A phenylalanine in a helix near the target's N-terminus is the landmark of this site. With a nearby leucine and some valines on the adjoining strands, it forms a hydrophobic patch bordered by charged side chains. The target is a nuclear transport factor 2 family protein from Parvularculaceae, or possibly one domain of it, and the binder is a helical miniprotein of 76 residues.

Target sequence: MPDAFTEILEALKRYYDGLYYGDAVLLESVFHPGAVYHTASGEKPLTYDMPAYMDVVRKRTAPAALGDAYGYDVESVRFAGADTAFAVLTCALMGKRFTDFLSFTRIRGEWRIAAKVFHYDLIEKES

Starting binder: PTAEEVVALFERAMEQYPEDAFIFEIFKRAFQKFKSRLSPEEWEELKRESKEALEAALAGNLEAMVTLFELLLQRN

Predicted complex (target, then binder):
């Protein structure tokens, strides 16, 4: 299935697996080197460039090691022309429920995330 | 076709194509969520709009299955 839609789904799997397993090499391979990481969900807005983001992923305990359940949902995939896509992905990791807005471009045949902008809610821990 | 038959298609596809099973899992989860929001009339209209792709998918055509669920994700 080597169409653009399937390529985006494959990139989304690599993205999630990089996060879930704490595999910064895999995760970095899905991003454009100049990509933006940004969220306003914490006490202060947080912006990383890619070296800083990968350092965070390398240093933290991976969701898999914490015993988080594996799983994500792809909520939407939209295209603009041959080289621009936007995907919405949701998952629950590290006590947070994430909604990721992932903007992709295709450059020299390769889809990479150019911007990750996201929201999270804290997951309530009552049983 | 029923919603249960569509889910079964995805499950069979996951068994037949284990390297692509994650794609069919994405489609199954999206279908179940999307279907839960439809009225019976909307479900019948979706089936009419997707008739050729659905018939091809039931006949085992993998590309038709992918086409069907690209349309599903675009409706979200």
């Amino acid at each position: 299935m080597p169409d653009a839609f399937t390529e985006i789904l494959e990139a989304l799997k690599r993205y999630y697996d990089g996060l879930y397993y704490g595999d910064a090499v895999l995760l970095e391979s899905v991003f454009h080197p100049g990509a933006v990481y940004h969220t306003a969900s914490g006490e202060k807005p947080l912006t990383y460039d890619m070296p800083a983001y990968m350092d965070v992923v390398r240093k933290r305990t991976a969701p898999a090691a914490l015993g988080d359940a594996y799983g994500y949902d792809v909520e939407s995939v939209r295209f603009a022309g041959a080289d621009t896509a936007f995907a919405v992905l949701t998952c629950a990791l590290m006590g947070k429920r994430f909604t990721d807005f992932l903007s992709f471009t295709r450059i020299r045949g390769e889809w990479r995330i150019a911007a990750k902008v996201f929201h999270y809610d804290l997951i309530e821990k009552e049983s | 076709p029923t919603a249960e038959e569509v889910v079964a298609l995805f499950e069979r596809a996951m068994e037949q194509y284990p390297e692509d099973a994650f794609i069919f899992e994405i489609f199954k989860r999206a279908f179940q969520k999307f279907k839960s929001r439809l009225s019976p009339e909307e479900w019948e209209e979706l089936k009419r709009e997707s008739k050729e792709a659905l018939e091809a998918a039931l006949a085992g055509n993998l590309e038709a299955m992918v086409t069907l669920f690209e349309l599903l994700l675009q409706r979200n």

Every structure and every change in binding described here is predicted by computation, not measured.

At the start, binder helix 2 lays Phe22, Ile23, Ile26 and Phe27 against target Leu9, while its Arg29 and Lys33 pair with target Asp73 and Glu75. Binder helix 4 meets the landmark, target Phe5, through Glu70 and Leu73. Each round makes swaps in the template, meaning the best binder so far, and is judged against it.

Round 1 tries Phe22→Gln + Ile23→Ala + Asn76→Thr, which is predicted to impair binding. In the template, binder Phe22 lies across target Leu9, Glu10 and Lys13, Ile23 also covers that leucine, and Asn76 hydrogen-bonds to the backbone of target Glu75. The variant cannot be placed reliably, so its contacts are unknown. Lost hydrophobic cover is a plausible cause, and the template stays.

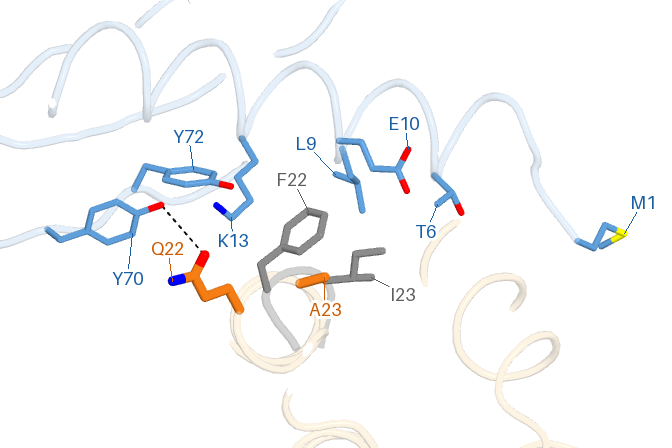
Phe22→Gln and Ile23→Ala near target Leu9, Glu10 and Lys13, with old side chains in gray, new ones in orange and target residues in blue. These views use one predicted model apiece and draw its polar contacts as dashes; only those that persist from model to model count as bonds in the text.

Round 2 makes Ser50→Thr + Val66→Gly, and predicted affinity increases greatly. Binder position 50 has no lasting contact either way, and position 66 only goes from grazing target Thr6 to grazing Phe5. The larger changes lie elsewhere. Binder Phe69 now rests on target Phe5 and Val77, and binder Lys33 on target Asp73. Binder Phe27 and Glu70 leave Phe5, and that glutamate is no longer close to the like charge of target Asp3. Helix 4 seems to settle differently, trading repulsion for aromatic packing, though neither swap is tested alone. Both enter the template.

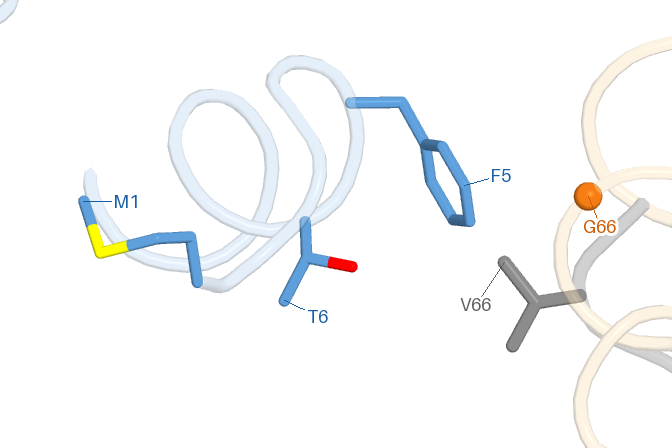
Val66→Gly beside target Met1, Phe5 and Thr6.

In round 3, Ile26→Asp + Lys33→Tyr is predicted to impair binding severely. Binder Ile26 sits among target Leu9, Tyr72 and Val74, and binder Lys33 forms salt bridges with target Asp73 and Glu75. No dependable complex emerges for the variant. Burying a carboxylate among hydrophobic groups is usually costly, and tyrosine cannot replace lysine's charge, so either swap could be responsible.

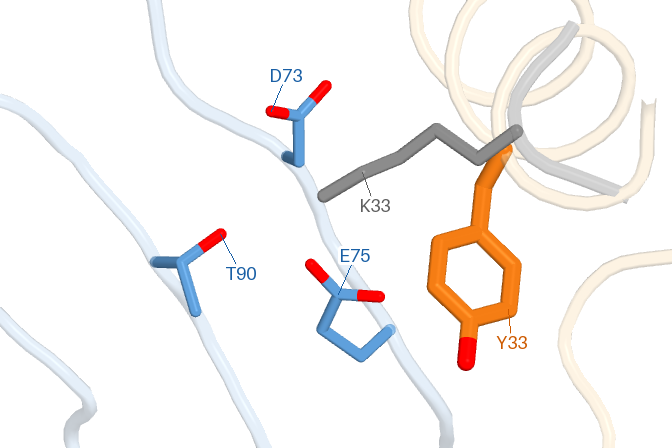
Lys33→Tyr, overlaid on the template's pose, with target Asp73, Glu75 and Thr90.

With Ala30→Phe + Phe69→Ile in round 4, predicted affinity decreases sharply. Binder Ala30 only brushes target Val74, whereas binder Phe69 nestles against target Phe5, Val77 and Phe79. The variant's position is uncertain, but a ring may not fit where the alanine sits, and isoleucine probably cannot span the surface that phenylalanine covers.

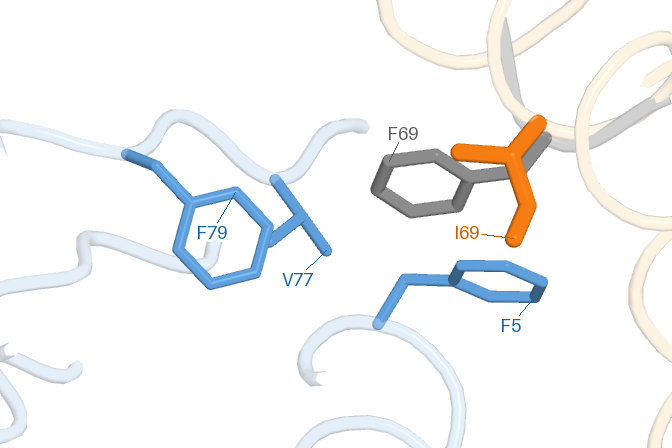
Phe69→Ile, superimposed on the template's pose, among target Phe5, Val77 and Phe79.

Round 5 brings Phe22→Asn + Ile26→Leu and a large decrease in predicted affinity. Both original binder residues press on target Leu9, and there is no trustworthy model of where their replacements go. Asparagine is short and polar, an unlikely substitute for a broad ring. Leucine keeps the hydrophobic character of isoleucine but branches differently, and its own effect cannot be separated out.

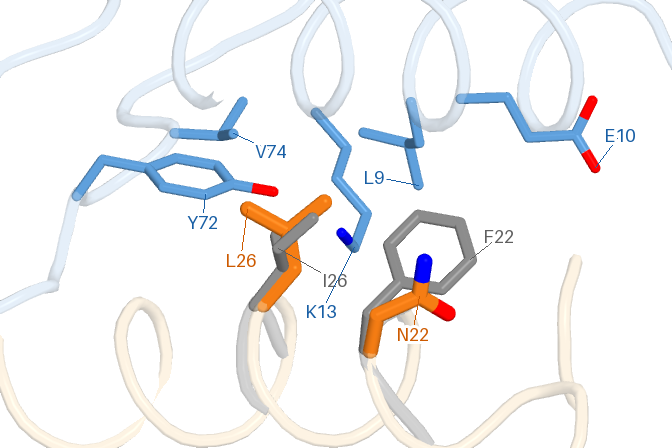
Phe22→Asn and Ile26→Leu, placed on the template's pose, with target Leu9, Lys13, Tyr72 and Val74.

Round 6, Arg29→Ile + Gln74→Lys, is predicted to impair binding greatly. Binder Arg29 makes a salt bridge with target Asp73 and a hydrogen bond to the backbone of target Tyr72. Isoleucine still leans on the aspartate but supplies neither polar interaction. Binder Gln74 hydrogen-bonds to the backbone of target Val77, which lysine merely skims. The losses suggest that simple contact cannot stand in for polar pairing here.

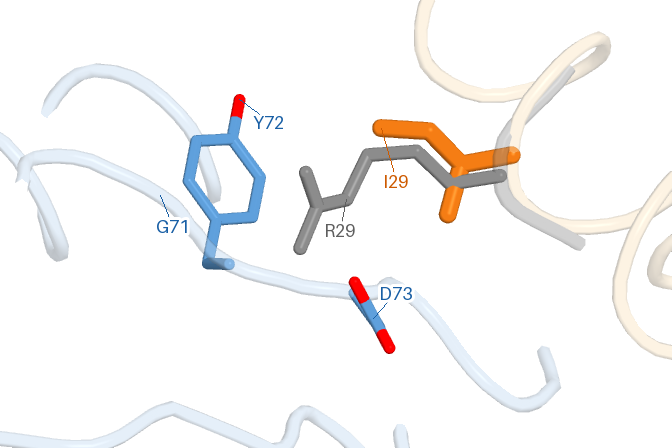
Arg29→Ile next to target Gly71, Tyr72 and Asp73.

Met65→Leu + Thr67→Ser, in round 7, leaves predicted affinity about the same. Leucine rests on target Phe5 as methionine does, and binder position 67 makes no consistent contact with either side chain. These conservative swaps appear tolerated, but they are not carried forward.

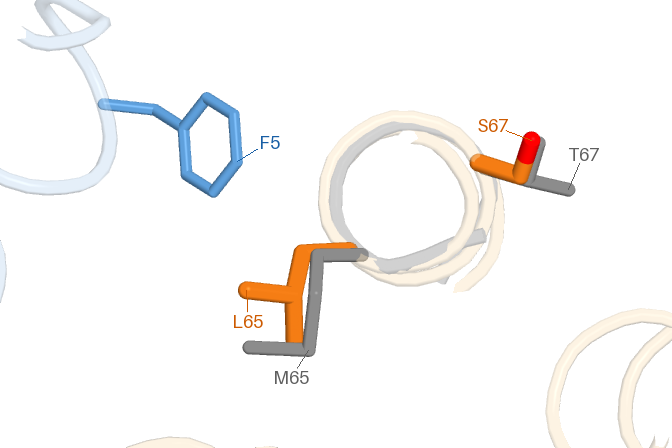
Met65→Leu and Thr67→Ser, shown with target Phe5.

Round 8 combines Phe22→Gly + Lys33→Met + Arg37→Lys, and predicted affinity decreases steeply. Glycine removes the ring that covers the target helix and also tends to destabilize helices. Methionine has roughly lysine's length but no charge to offer target Asp73 and Glu75. Binder Arg37 pairs with that same glutamate in the template; lysine might do so too, but the variant's placement is too doubtful to tell.

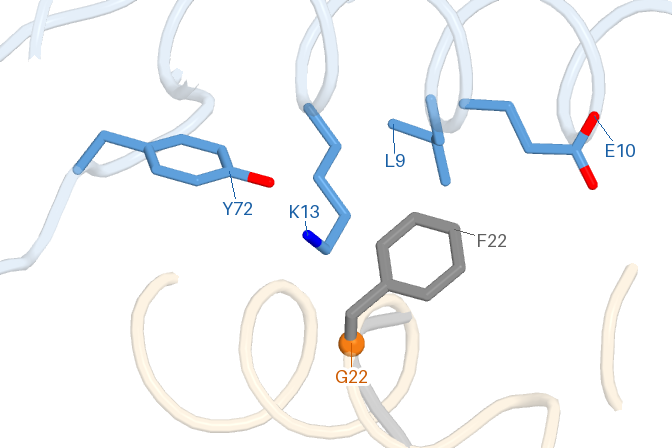
Phe22→Gly, mapped onto the template's pose, with target Leu9, Glu10, Lys13 and Tyr72.

In round 9, Phe22→Ala + Arg29→Leu + Arg37→Asn is predicted to impair binding heavily. Alanine suits a helix but offers only a methyl group toward target Leu9, Glu10 and Lys13. The other swaps remove positive charges that pair with target Asp73 and Glu75. With no reliable structure, the likely reading is that packing and charge matching suffer together.

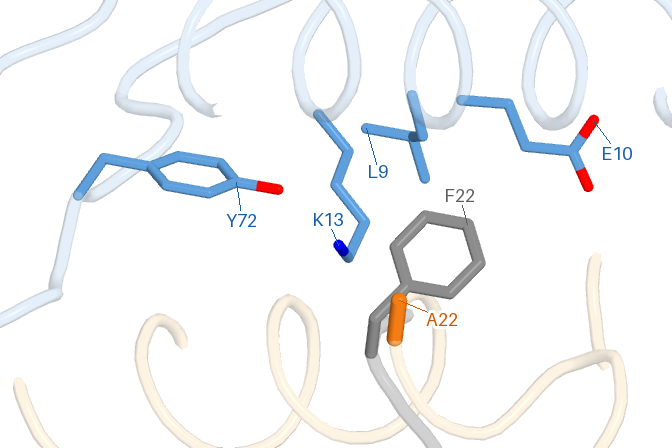
Phe22→Ala facing target Leu9, Glu10, Lys13 and Tyr72.

Round 10 tests Ile26→Tyr + Met65→Ile + Phe69→Val, for a large decrease in predicted affinity. The variant finds no convincing seat on the target. Tyrosine may be too bulky for the space among target Leu9, Tyr72 and Val74. Meanwhile, the binder's Met65 and Phe69, both on target Phe5, become beta-branched residues with less reach and less preference for a helix.

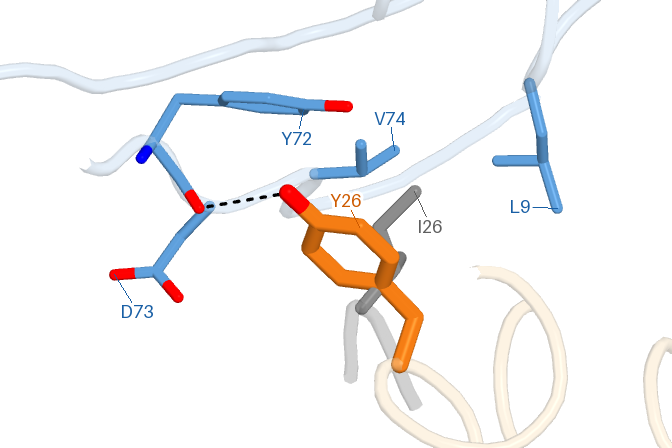
Ile26→Tyr amid target Leu9, Tyr72, Asp73 and Val74.

Round 11 introduces Gly66→Ala + Leu72→Pro, which is predicted to impair binding severely. The old binder residues lightly touch target Phe5 and Glu75, respectively, and the new ones hold no steady contact. Yet much of the round 2 rearrangement reverses: binder Phe69 leaves target Phe5 and Val77, binder Glu70 returns near target Asp3, and binder Phe27 shifts from target Leu9 to Phe5. Proline lacks a backbone amide hydrogen and may distort helix 4, though alanine could contribute.

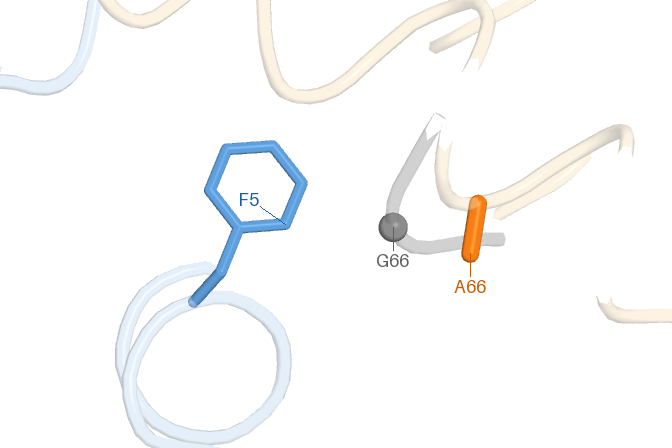
Gly66→Ala alongside target Phe5.

After Phe22→Gln + Phe27→Ile + Phe69→Val in round 12, predicted affinity decreases greatly. Binder Gln22 keeps target Lys13 but loses Leu9 and Glu10, and binder Ile27 has no stable contact. Binder Val69 meets target Met1 and Phe5 but no longer Val77 or Phe79. Elsewhere, binder Leu73 picks up target Phe5, while binder Ile26 loses target Tyr72. Without the rings, the patch seems much less well covered.

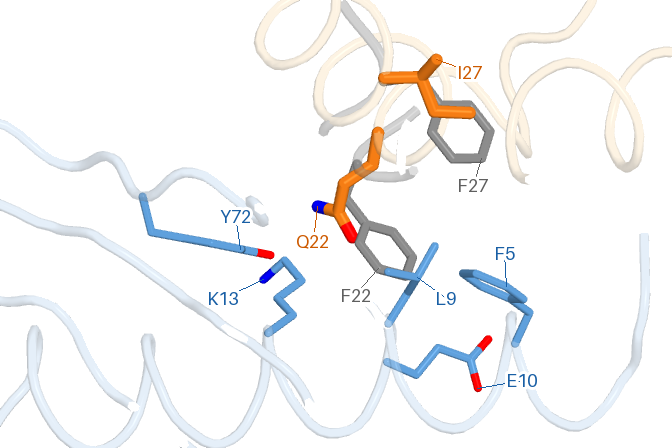
Phe22→Gln and Phe27→Ile with target Phe5, Leu9, Glu10 and Lys13.

Round 13 makes Phe22→Ile + Phe69→Tyr + Leu73→Lys, and this is predicted to impair binding strongly. In the template, binder Leu73 lies on target Val74 and shares a backbone hydrogen bond with target Val77. The new contacts are unresolved. A lysine there and a hydroxyl on binder residue 69 would bring polar groups into hydrophobic surroundings, while isoleucine lacks the flat face of binder Phe22.

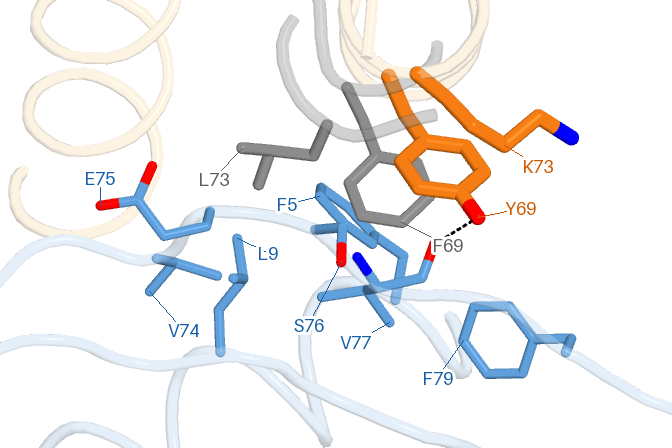
Phe69→Tyr and Leu73→Lys near target Phe5, Val74, Val77 and Phe79.

Round 14 applies Ala57→Val + Gly66→Arg + Leu73→Ile, which is predicted to improve binding. Binder Arg66 rests on target Phe5 and forms a salt bridge with target Asp3, so this position need not be small. Binder Ile73 keeps the backbone bond and extends its packing from target Val74 to Ser76 and Val77. Binder Phe69 gains target Leu9, and binder Arg75 bonds backbone to backbone with target Val77 as binder Gln74 loses its hydrogen bond there. Binder position 57 stays out of contact, so the other swaps are the likelier contributors. All three join the template.

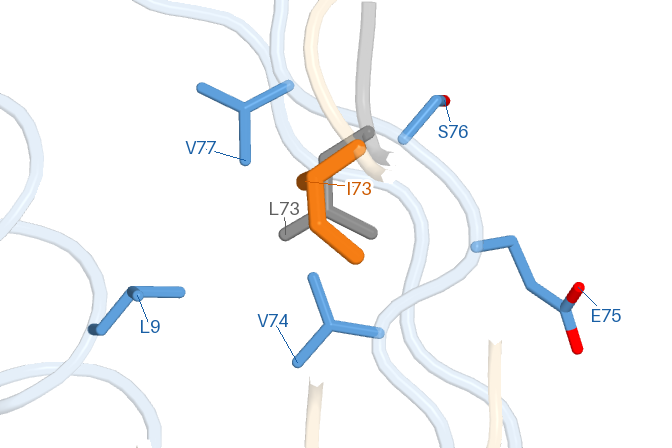
Leu73→Ile beside target Leu9 and the strand from Val74 to Val77.

With Arg66→Glu + Asn76→Gln in round 15, predicted affinity decreases. Glutamate still lies against target Phe5, but it sets a negative charge near target Asp3 in place of a salt bridge, a plausible cause. The binder's tail also changes: residue 76 loses its faint touch on target Arg78, and residue 75 its backbone bond to target Val77.

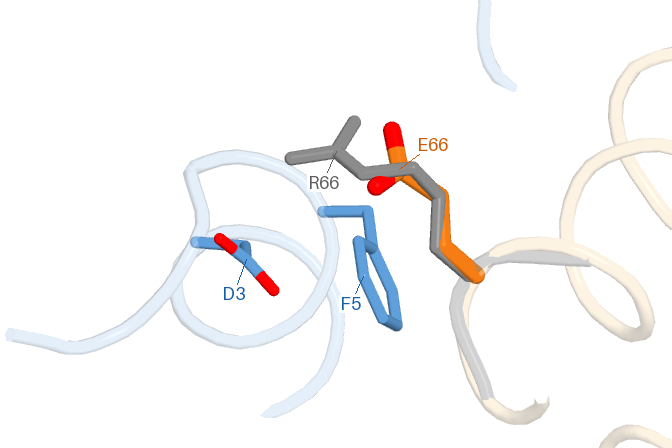
Arg66→Glu with target Asp3 and Phe5.

Round 16, Met65→Arg + Ile73→Leu, is predicted to impair binding. Leucine retains target Val74 and the backbone bond but gives up packing on target Ser76 and Val77. Binder Phe69 loses target Leu9, and binder Arg75 its backbone bond. New packing by binder Arg65 on target Phe5 and binder Ile23 on target Thr6 apparently does not compensate. Because the losses mirror the gains of round 14, they point toward isoleucine at binder position 73 without isolating it.

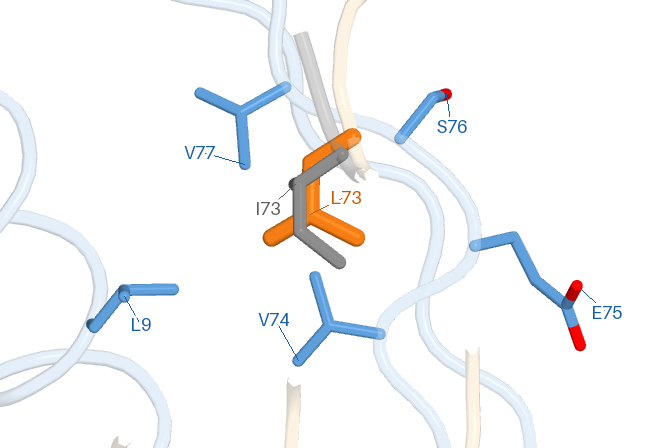
Ile73→Leu near target Leu9, Val74, Ser76 and Val77.

Round 17 tries Ala30→Phe + Arg37→Ile + Gln74→His, and predicted affinity decreases sharply. As in round 4, a variant with phenylalanine at binder position 30 has no well-defined fit, consistent with crowding near target Val74. However, isoleucine also forfeits the salt bridge to target Glu75. Binder Gln74 now only grazes target Val77 and Phe79, so its contacts say little about the histidine.

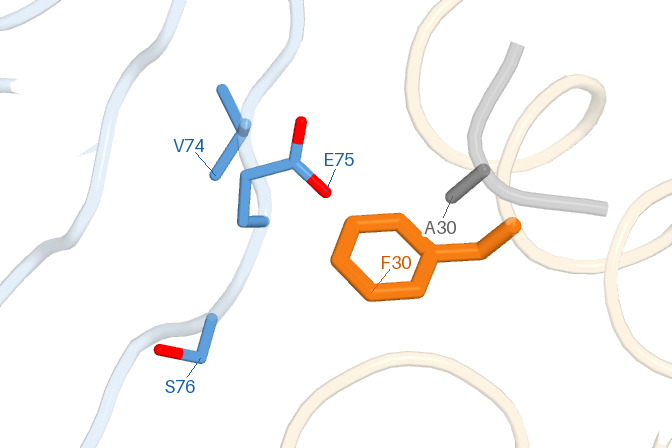
Ala30→Phe opposite target Val74, Glu75 and Ser76.

In round 18, Lys33→Glu + Arg66→Gly is predicted to impair binding greatly. Binder Glu33 still touches target Asp73, but now presents a like charge to both it and target Glu75. Glycine loses the bridge to target Asp3 and most of the contact with Phe5, and binder Phe69 slips off target Leu9. Charge matching probably suffers at both acidic borders of the patch.

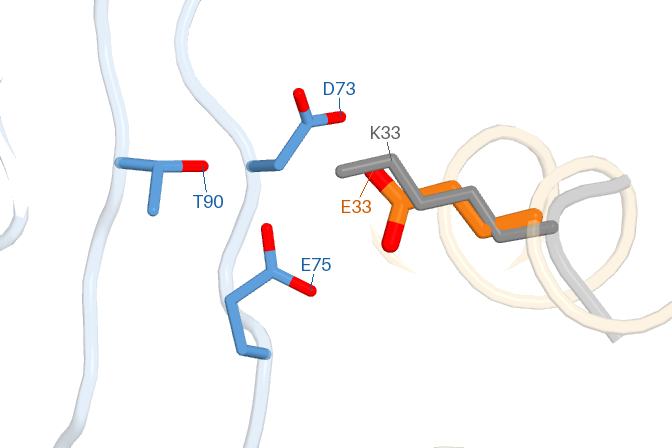
Lys33→Glu beside target Asp73, Glu75 and Thr90.

The best design overall is the round 14 template, which differs from the start by Ser50→Thr + Ala57→Val + Val66→Arg + Leu73→Ile. Its predicted affinity is far higher than the starting binder's, and its interface is modelled with confidence.

Final binder: PTAEEVVALFERAMEQYPEDAFIFEIFKRAFQKFKSRLSPEEWEELKRETKEALEAVLAGNLEAMRTLFELLIQRN

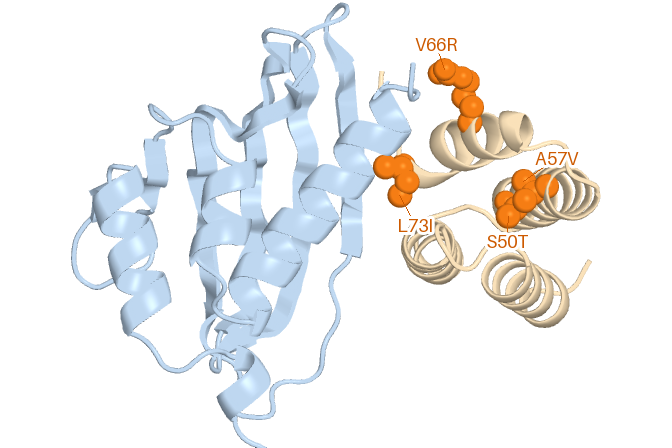
The final complex, with the target in pale blue, the binder in pale orange and the side chains that differ from the start as orange spheres.

Against this target, the predictions favor a closely fitted hydrophobic center. Binder Phe22, Ile23, Ile26 and Phe27 gather around target Leu9, and binder Phe69 spans target Phe5, Leu9, Val77 and Phe79. Isoleucine at binder position 73 follows the target strand, where the backbones of binder residues 73 and 75 hydrogen-bond to target Val77. Around that center they favor long, positive side chains: binder Arg29, Lys33 and Arg37 for target Asp73 and Glu75, and binder Arg66 for target Asp3.

Since the swaps always come in groups, the lesson for any single position is an inference. Taken together, the predictions argue against shrinking the binder's rings at 22 and 69, putting polar groups in the hydrophobic center, adding bulk at 26 or 30, placing proline in helix 4, and removing or reversing the positive charges that face the target's acidic residues.